# Interface changes in a minibinder against a halobacterial DUF2795 protein

The binder covered a largely helical surface of a DUF2795 domain-containing protein from Halobacteria. This surface comprised a hydrophobic patch of leucine and methionine, a pair of tyrosines, a loop bearing an aspartate, and a nonpolar stretch beginning at a proline.

Target sequence: MEKTIKLSRVESVLEDLSYPLTRHDAAAALDGVTVLMADGNADLGEMVRNCLPSEFADATDLYYELNNAMPIEAVGEPRQSDGDA

Starting minibinder, 71 residues: SLEEVRETIEFQLNGVKLLKERASSEDPAIVKERARRALAFLDSVVARNEASEEGMRMYEEAKAILEEILN

Structure prediction before any mutation:
């Protein structure tokens, strides 16, 4: 797994995973994969942990949920704690 | 950097297209909340960063879609 990737590479990275995929397993698979963003970096595993669904049926579902998670991550970062906030 | 800004805007444009595609199969209140957050995020990116011509074009496209969702 590449450690730092462009946002344009996220979709292909998600397509390499085996579906259906639990949020836990997705976060573990993507842990340490950093994406480059306008105002800094984000860890894909952390973004997955911020997603609401507990599992993803295919890469498009996960990609969609990561898009929904990104505004939260970039605009006002909720502090990650022992569980979902 | 201009590349990171363009990539960020493009990522959101792709997500906005998916949101529009899925709008009819999801709760309208949830769809609108997601649309409002996406628009606020895009406006913030453009306000805080310099964007290329291509980045601005994608921003305008995404904004137009979001405004259609929000009415």
């Amino acid at each position: 797994m590449e450690k730092t990737i462009k946002l344009s590479r996220v979709e292909s990275v998600l397509e390499d995973l085996s579906y259906p995929l639990t949020r836990h397993d997705a976060a573990a698979a993507l842990d340490g994969v950093t994406v480059l963003m306008a105002d800094g970096n984000a860890d894909l595993g952390e973004m997955v942990r911020n997603c609401l669904p507990s599992e993803f049926a295919d890469a498009t579902d996960l990609y969609y949920e990561l898009n929904n998670a990104m505004p939260i991550e970039a605009v006002g970062e909720p502090r990650q704690s022992d569980g979902d906030a | 950097s201009l590349e990171e800004v363009r990539e960020t805007i493009e990522f959101q444009l792709n997500g906005v297209k998916l949101l529009k595609e899925r709008a009819s199969s999801e709760d309208p209140a949830i769809v609108k909340e997601r649309a409002r957050r996406a628009l606020a995020f895009l406006d913030s990116v453009v306000a805080r960063n310099e964007a290329s011509e291509e980045g601005m074009r994608m921003y305008e496209e995404a904004k137009a879609i979001l405004e259609e969702i929000l009415n």

All structures and binding outcomes described here were computed, and none represents an experimental measurement.

In the starting model, binder helix 1 set F11 against target L7, V10, Y63, L66, N67 and M70, then ran past the target tyrosines Y63 and Y64. Helix 2 covered the region around target P71 and reached target D39. Each candidate was made from the best design so far and compared with it. Changed positions always refer to the binder.

## The hydrophobic patch and its margins

Candidate 1 combined E to Q at position 4, F to L at position 11 and R to L at position 22, and scored far below the starting design. Binder E4 had rested on target L36, F11 had occupied the hydrophobic patch, and R22 had paired with target D61 while lying against Y64. The candidate could not be placed reliably on the target, so lost aromatic bulk and a lost salt bridge were only plausible explanations.

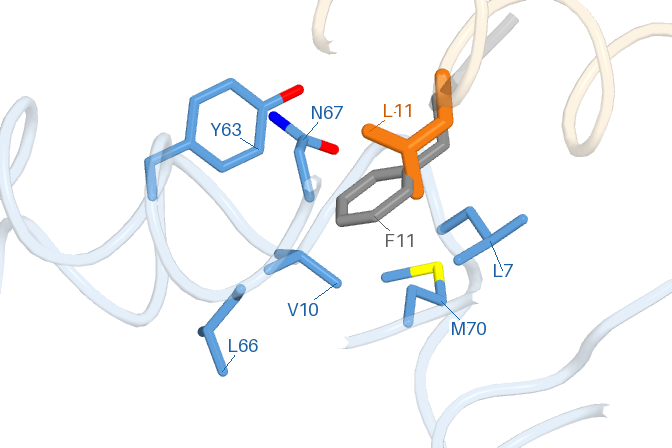
F to L at position 11, with the old side chain gray, the new one orange, and target L7, V10, Y63, L66, N67 and M70 blue. Throughout, dashed lines are the polar contacts of just the one model drawn; some don't hold up in repeat predictions, and the text doesn't count them.

With F to M at position 11 and R to T at position 22, candidate 2 also scored far below the start. Its binding geometry was uncertain. Methionine is hydrophobic but lacks the broad ring that met the patch, and threonine cannot form a salt bridge with target D61. Either loss could have been responsible.

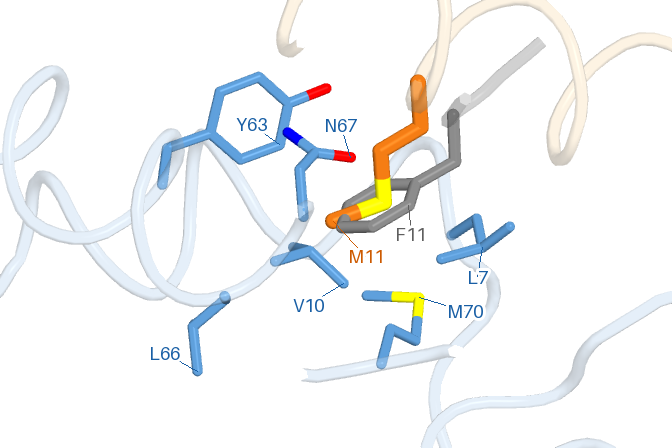
F to M at position 11, among target L7, V10, Y63, L66, N67 and M70.

Candidate 3, carrying E to L at position 4 and E to I at position 26, scored about level with the start and was not kept. Binder L4 lay against target L36, as the glutamate had. Binder I26 only grazed target Y64, giving up a hydrogen bond. Elsewhere, binder E7 lost its hydrogen bonds to target S8 while binder R37 gained a salt bridge to target E77, so gains and losses may have cancelled.

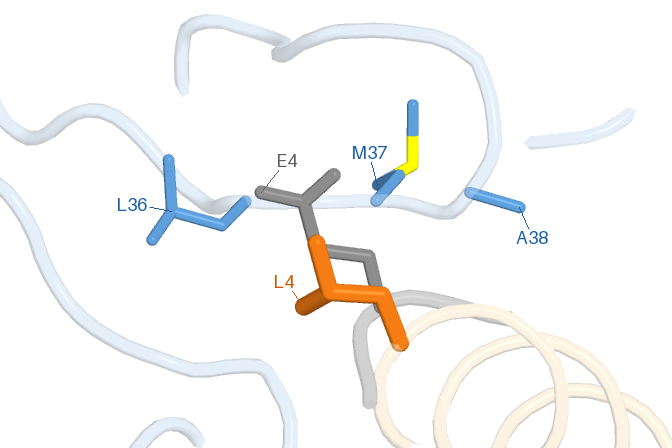
E to L at position 4, beside target L36, M37 and A38.

## The tyrosine pair and the N-terminal segment

Changing E to R at position 7 and L to F at position 18 put candidate 4 far below the start. Binder E7 had contacted target K6 and hydrogen-bonded to S8, and binder L18 had lain across both target tyrosines. No dependable complex emerged. Arginine may have been repelled by the lysine, or phenylalanine may have crowded the tyrosines.

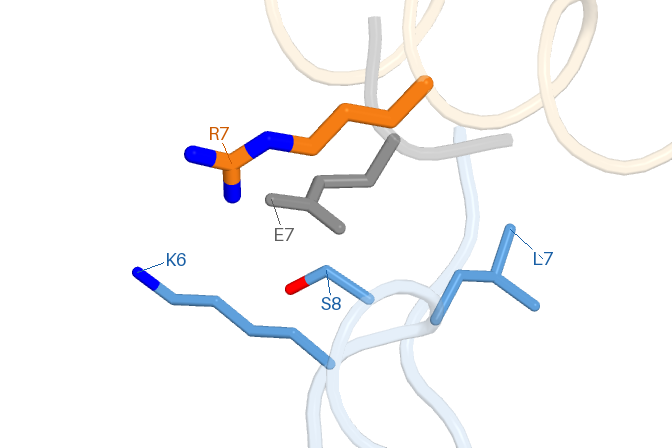
E to R at position 7, near target K6, L7 and S8.

Candidate 5 introduced N to E at position 14, L to H at position 18 and R to L at position 34. It scored far below the start, with no trustworthy placement. Binder N14 and R34 had hydrogen-bonded to target Y63 and Y64, respectively, and binder L18 had touched both. Disturbing polar and nonpolar contacts with the tyrosines at once was a likely cause.

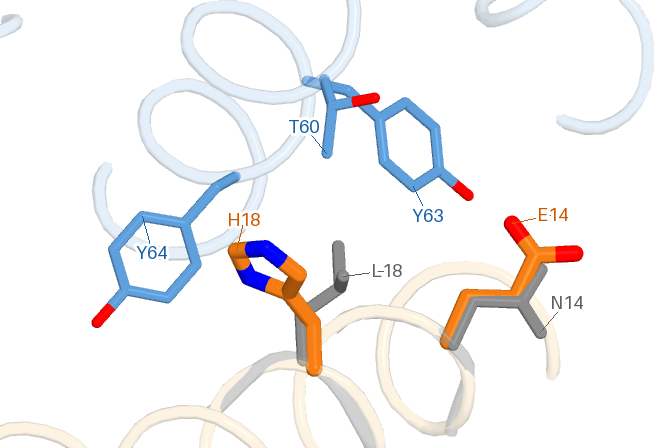
L to H at position 18 and N to E at position 14, overlaid on the earlier design's pose, with target T60, Y63 and Y64.

In candidate 6, E to T at position 7, F to I at position 11 and L to I at position 18 together scored far below the start. The original residues had engaged target S8, the hydrophobic patch and the tyrosines, but the new contacts could not be assigned. All three replacements branch at the beta carbon, which may have weakened helix 1 as well as altering its fit.

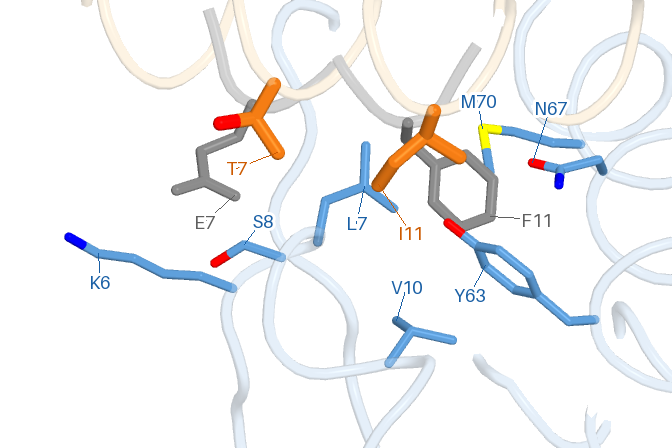
F to I at position 11 and E to T at position 7, with target residues including K6, S8, Y63 and M70.

## The aspartate loop and neighboring surfaces

Candidate 7 had R to K at position 37 and R to P at position 48, and scored about the same as the start, which remained the best design so far. Binder R37 had leaned on target I72, whereas K37 only brushed that region. Binder P48 gave up the salt bridge to target D39, and binder N49 lost its hydrogen bond to the same residue. These polar contacts appeared dispensable in this setting.

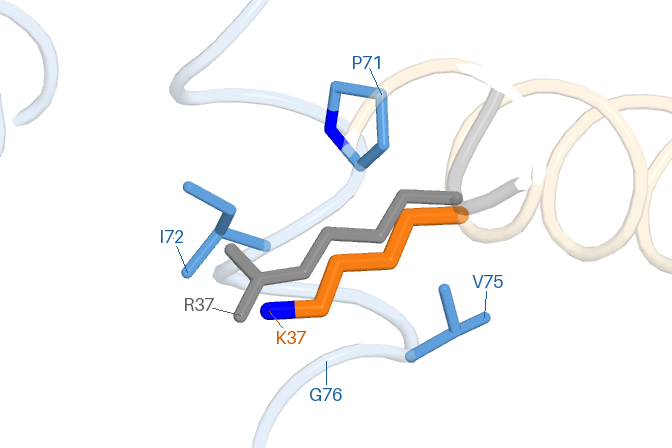
R to K at position 37, near target P71, I72, V75 and G76.

T to W at position 8, N to Y at position 14 and R to N at position 22 made up candidate 8, which scored far below the start. Binder T8 had hydrogen-bonded to the backbone of target A38, while binder N14 and R22 had engaged target Y63 and D61. The new arrangement was unresolved. Two large rings may have been hard to accommodate, and asparagine lacked the charge for the salt bridge.

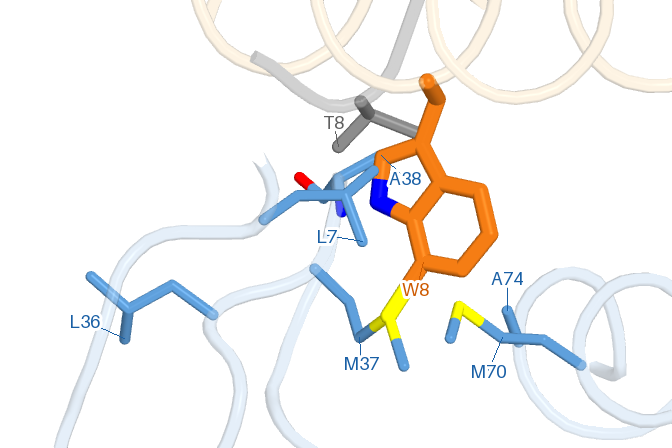
T to W at position 8, with target L7, L36, M37, A38, M70 and A74.

Candidate 9 paired R to N at position 37 with N to H at position 49. It scored on a par with the start and was set aside. Binder H49 preserved the hydrogen bond to target D39 and added packing and a backbone hydrogen bond at target A38. The shorter binder N37 scarcely reached target I72, possibly offsetting that gain.

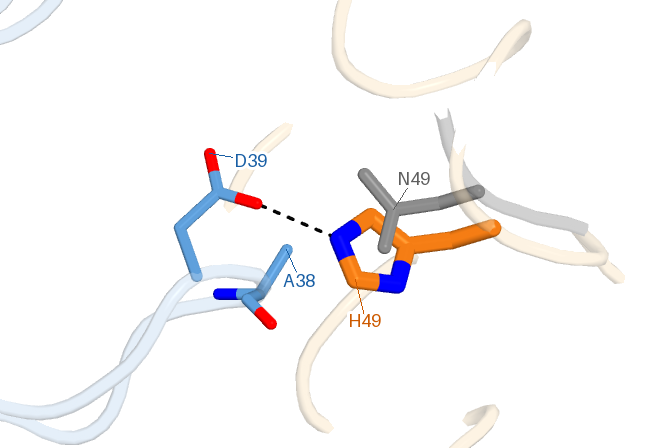
N to H at position 49, beside target A38 and D39.

## Along the face of binder helix 1

For candidate 10, E to R at position 3, F to V at position 11 and E to I at position 26 gave a score far below the start. No reliable complex was obtained. The charge reversal removed the acidic partner of target K6, and valine offered the patch much less surface than phenylalanine. Because binder I26 had been tolerated in candidate 3, the other two changes were the likelier causes.

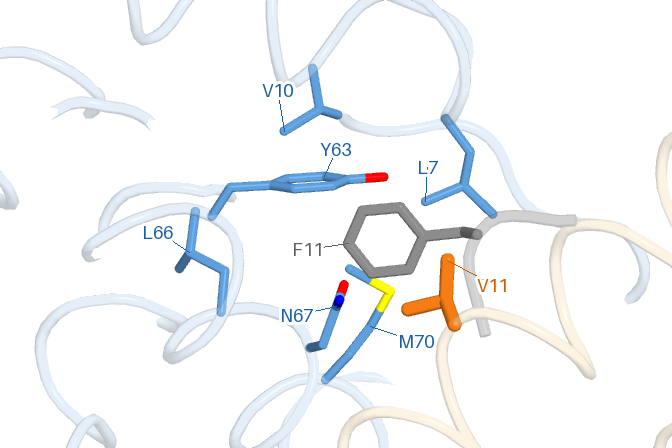
F to V at position 11, among target L7, V10, Y63, L66, N67 and M70.

Candidate 11 combined E to L at position 4 with Q to L at position 12 and scored above the start, becoming the best design so far. Binder L4 retained the contact with target L36, and binder L12, like the glutamine, lightly touched target N67 and M70. The contacts did not explain the gain, although leucines may have suited these partly nonpolar surroundings. Neither change was tested alone.

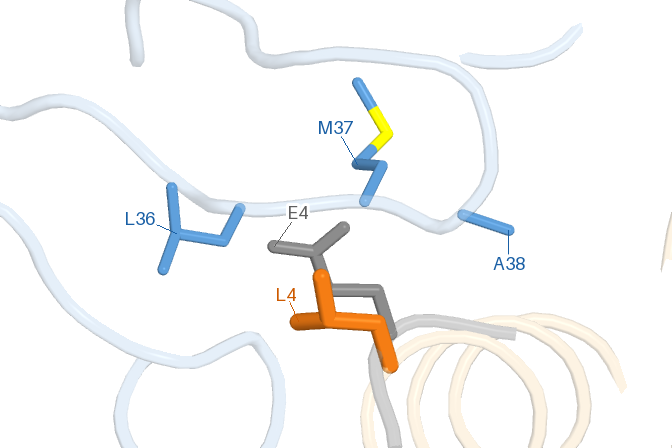
E to L at position 4, with target L36, M37 and A38.

With L to A at position 19, E to Q at position 26 and A to I at position 38, candidate 12 scored level with candidate 11 and was not retained. Binder A19 lost most of the leucine's contact with target Y64, and binder I38 made only glancing contacts. Binder Q26 kept both the packing and the hydrogen bond to that tyrosine, suggesting that this interaction did not require a charge.

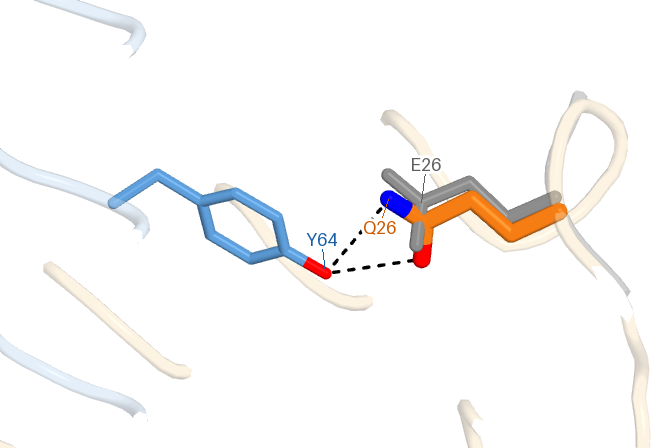
E to Q at position 26, beside target Y64.

Candidate 13, with E to V at position 7 and G to Y at position 15, scored below candidate 11. Where glycine had made little contact, binder Y15 lay against target Y64 and N67 and hydrogen-bonded to N68. However, binder V7 lost the contact with target K6 and the hydrogen bond to S8. The hydrogen bond from binder N14 to target Y63 and the packing of binder F41 on target M70 also disappeared, so the added contacts may have been outweighed.

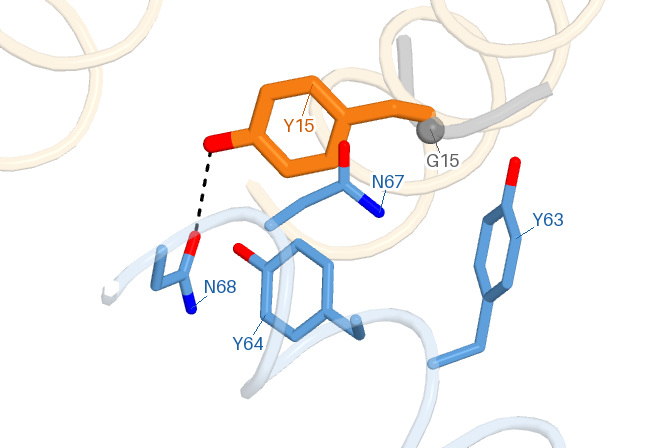
G to Y at position 15, with target Y63, Y64, N67 and N68.

## Around target A38 and D39

Changing V to T at position 5, T to V at position 8 and N to H at position 49 placed candidate 14 above candidate 11, and all three changes were carried forward. Binder V8 exchanged the threonine's contacts with target A38 for nonpolar packing against target L7. Binder H49 settled against target A38 and D39 and kept the hydrogen bond to the latter, while position 5 stayed marginal. Better packing at position 8, 49 or both was a reasonable explanation.

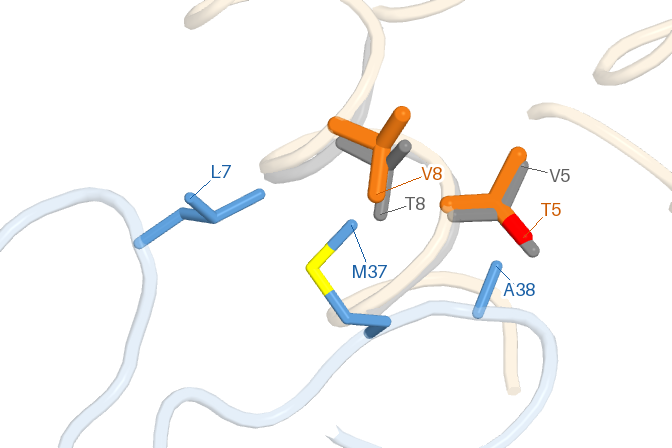
T to V at position 8 and V to T at position 5, near target L7, M37 and A38.

Candidate 15 carried T to M at position 5 and R to K at position 48, and scored below candidate 14. Binder M5 made fuller contact with target A38 than threonine had, and binder K48 maintained the salt bridge to target D39. Nothing in these contacts accounted for the decline.

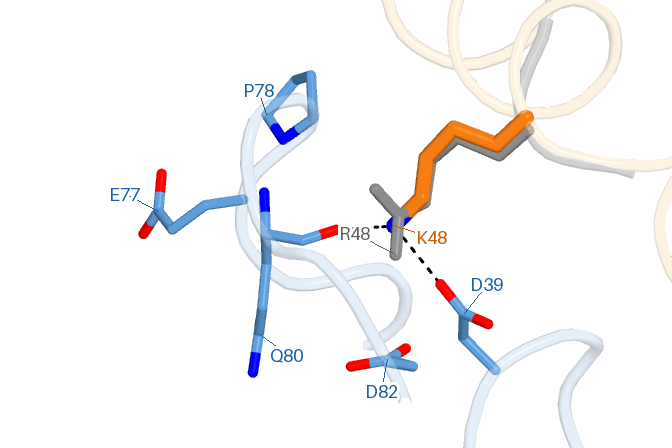
R to K at position 48, with the old binder overlaid on the new pose, near target D39, E77, P78, Q80 and D82.

## Binder helix 2 and the surface around target P71

In candidate 16, R to I at position 37 and N to Q at position 71 scored above candidate 14, and both were kept. Binder R37 had by then only skimmed target P71, whereas I37 rested against both P71 and I72. Binder position 71 made no consistent contact before or after. A better match between isoleucine and this nonpolar surface was the likelier explanation, though the changes were not separated.

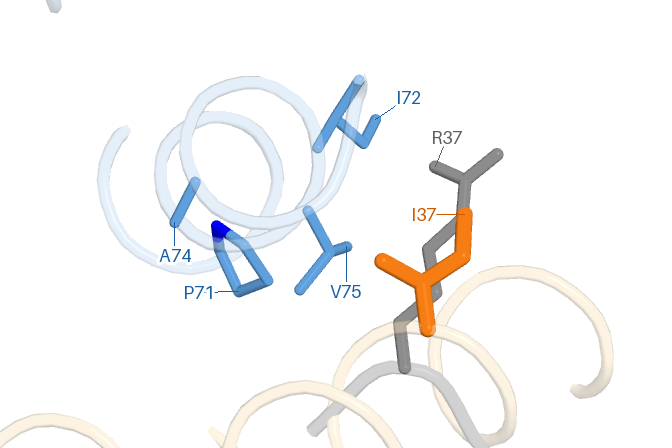
R to I at position 37, with target P71, I72, A74 and V75.

Candidate 17 introduced L to V at position 4, F to V at position 41 and S to M at position 44, and scored far below candidate 16. Binder V4 still reached target M37 but lost L36, and binder V41 retained target P71 and V75 but lost M70 and A74. Binder M44 added only faint contacts where serine had made no stable ones. Shrinking two hydrophobic side chains probably left the interface underpacked.

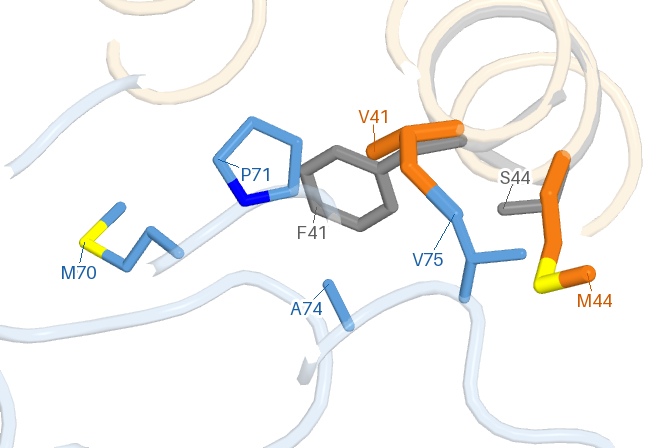
F to V at position 41 and S to M at position 44, with target M70, P71, A74 and V75.

## The interface as a whole

Candidate 16 was the best design overall, scoring far above the start with a confidently predicted interface. It differed from the starting binder in carrying L4, T5, V8, L12, I37, H49 and Q71.

Final sequence: SLELTREVIEFLLNGVKLLKERASSEDPAIVKERARIALAFLDSVVARHEASEEGMRMYEEAKAILEEILQ

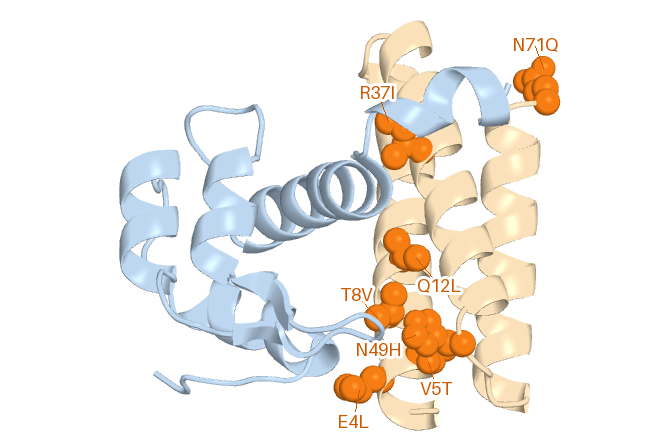
The final complex, with the target pale blue, the binder pale orange, and side chains that differ from the start as orange spheres.

The predictions favored an interface built on two binder phenylalanines, F11 in the patch around target L7, L66 and M70, and F41 against target M70, P71, A74 and V75. Every candidate that replaced either scored far lower, although other changes always accompanied the replacement. Around them, the favored side chains were aliphatic: binder L4 on target L36 and M37, V8 on target L7 and A38, L12 on target M70, and I37 on target P71 and I72.

The favored design also retained specific polar partners. Binder E7 met target K6 and S8, and binder N14, R22, E26 and R34 joined L18 and L19 around the target tyrosines, with R22 also pairing with target D61. Binder R48 and H49 engaged target D39, though positions 26 and 48 tolerated some substitutions. The predictions argued against combinations that shrank the phenylalanines, removed the glutamate at position 7, replaced binder N14, L18 or R22, or added large aromatic side chains at positions 8 or 15.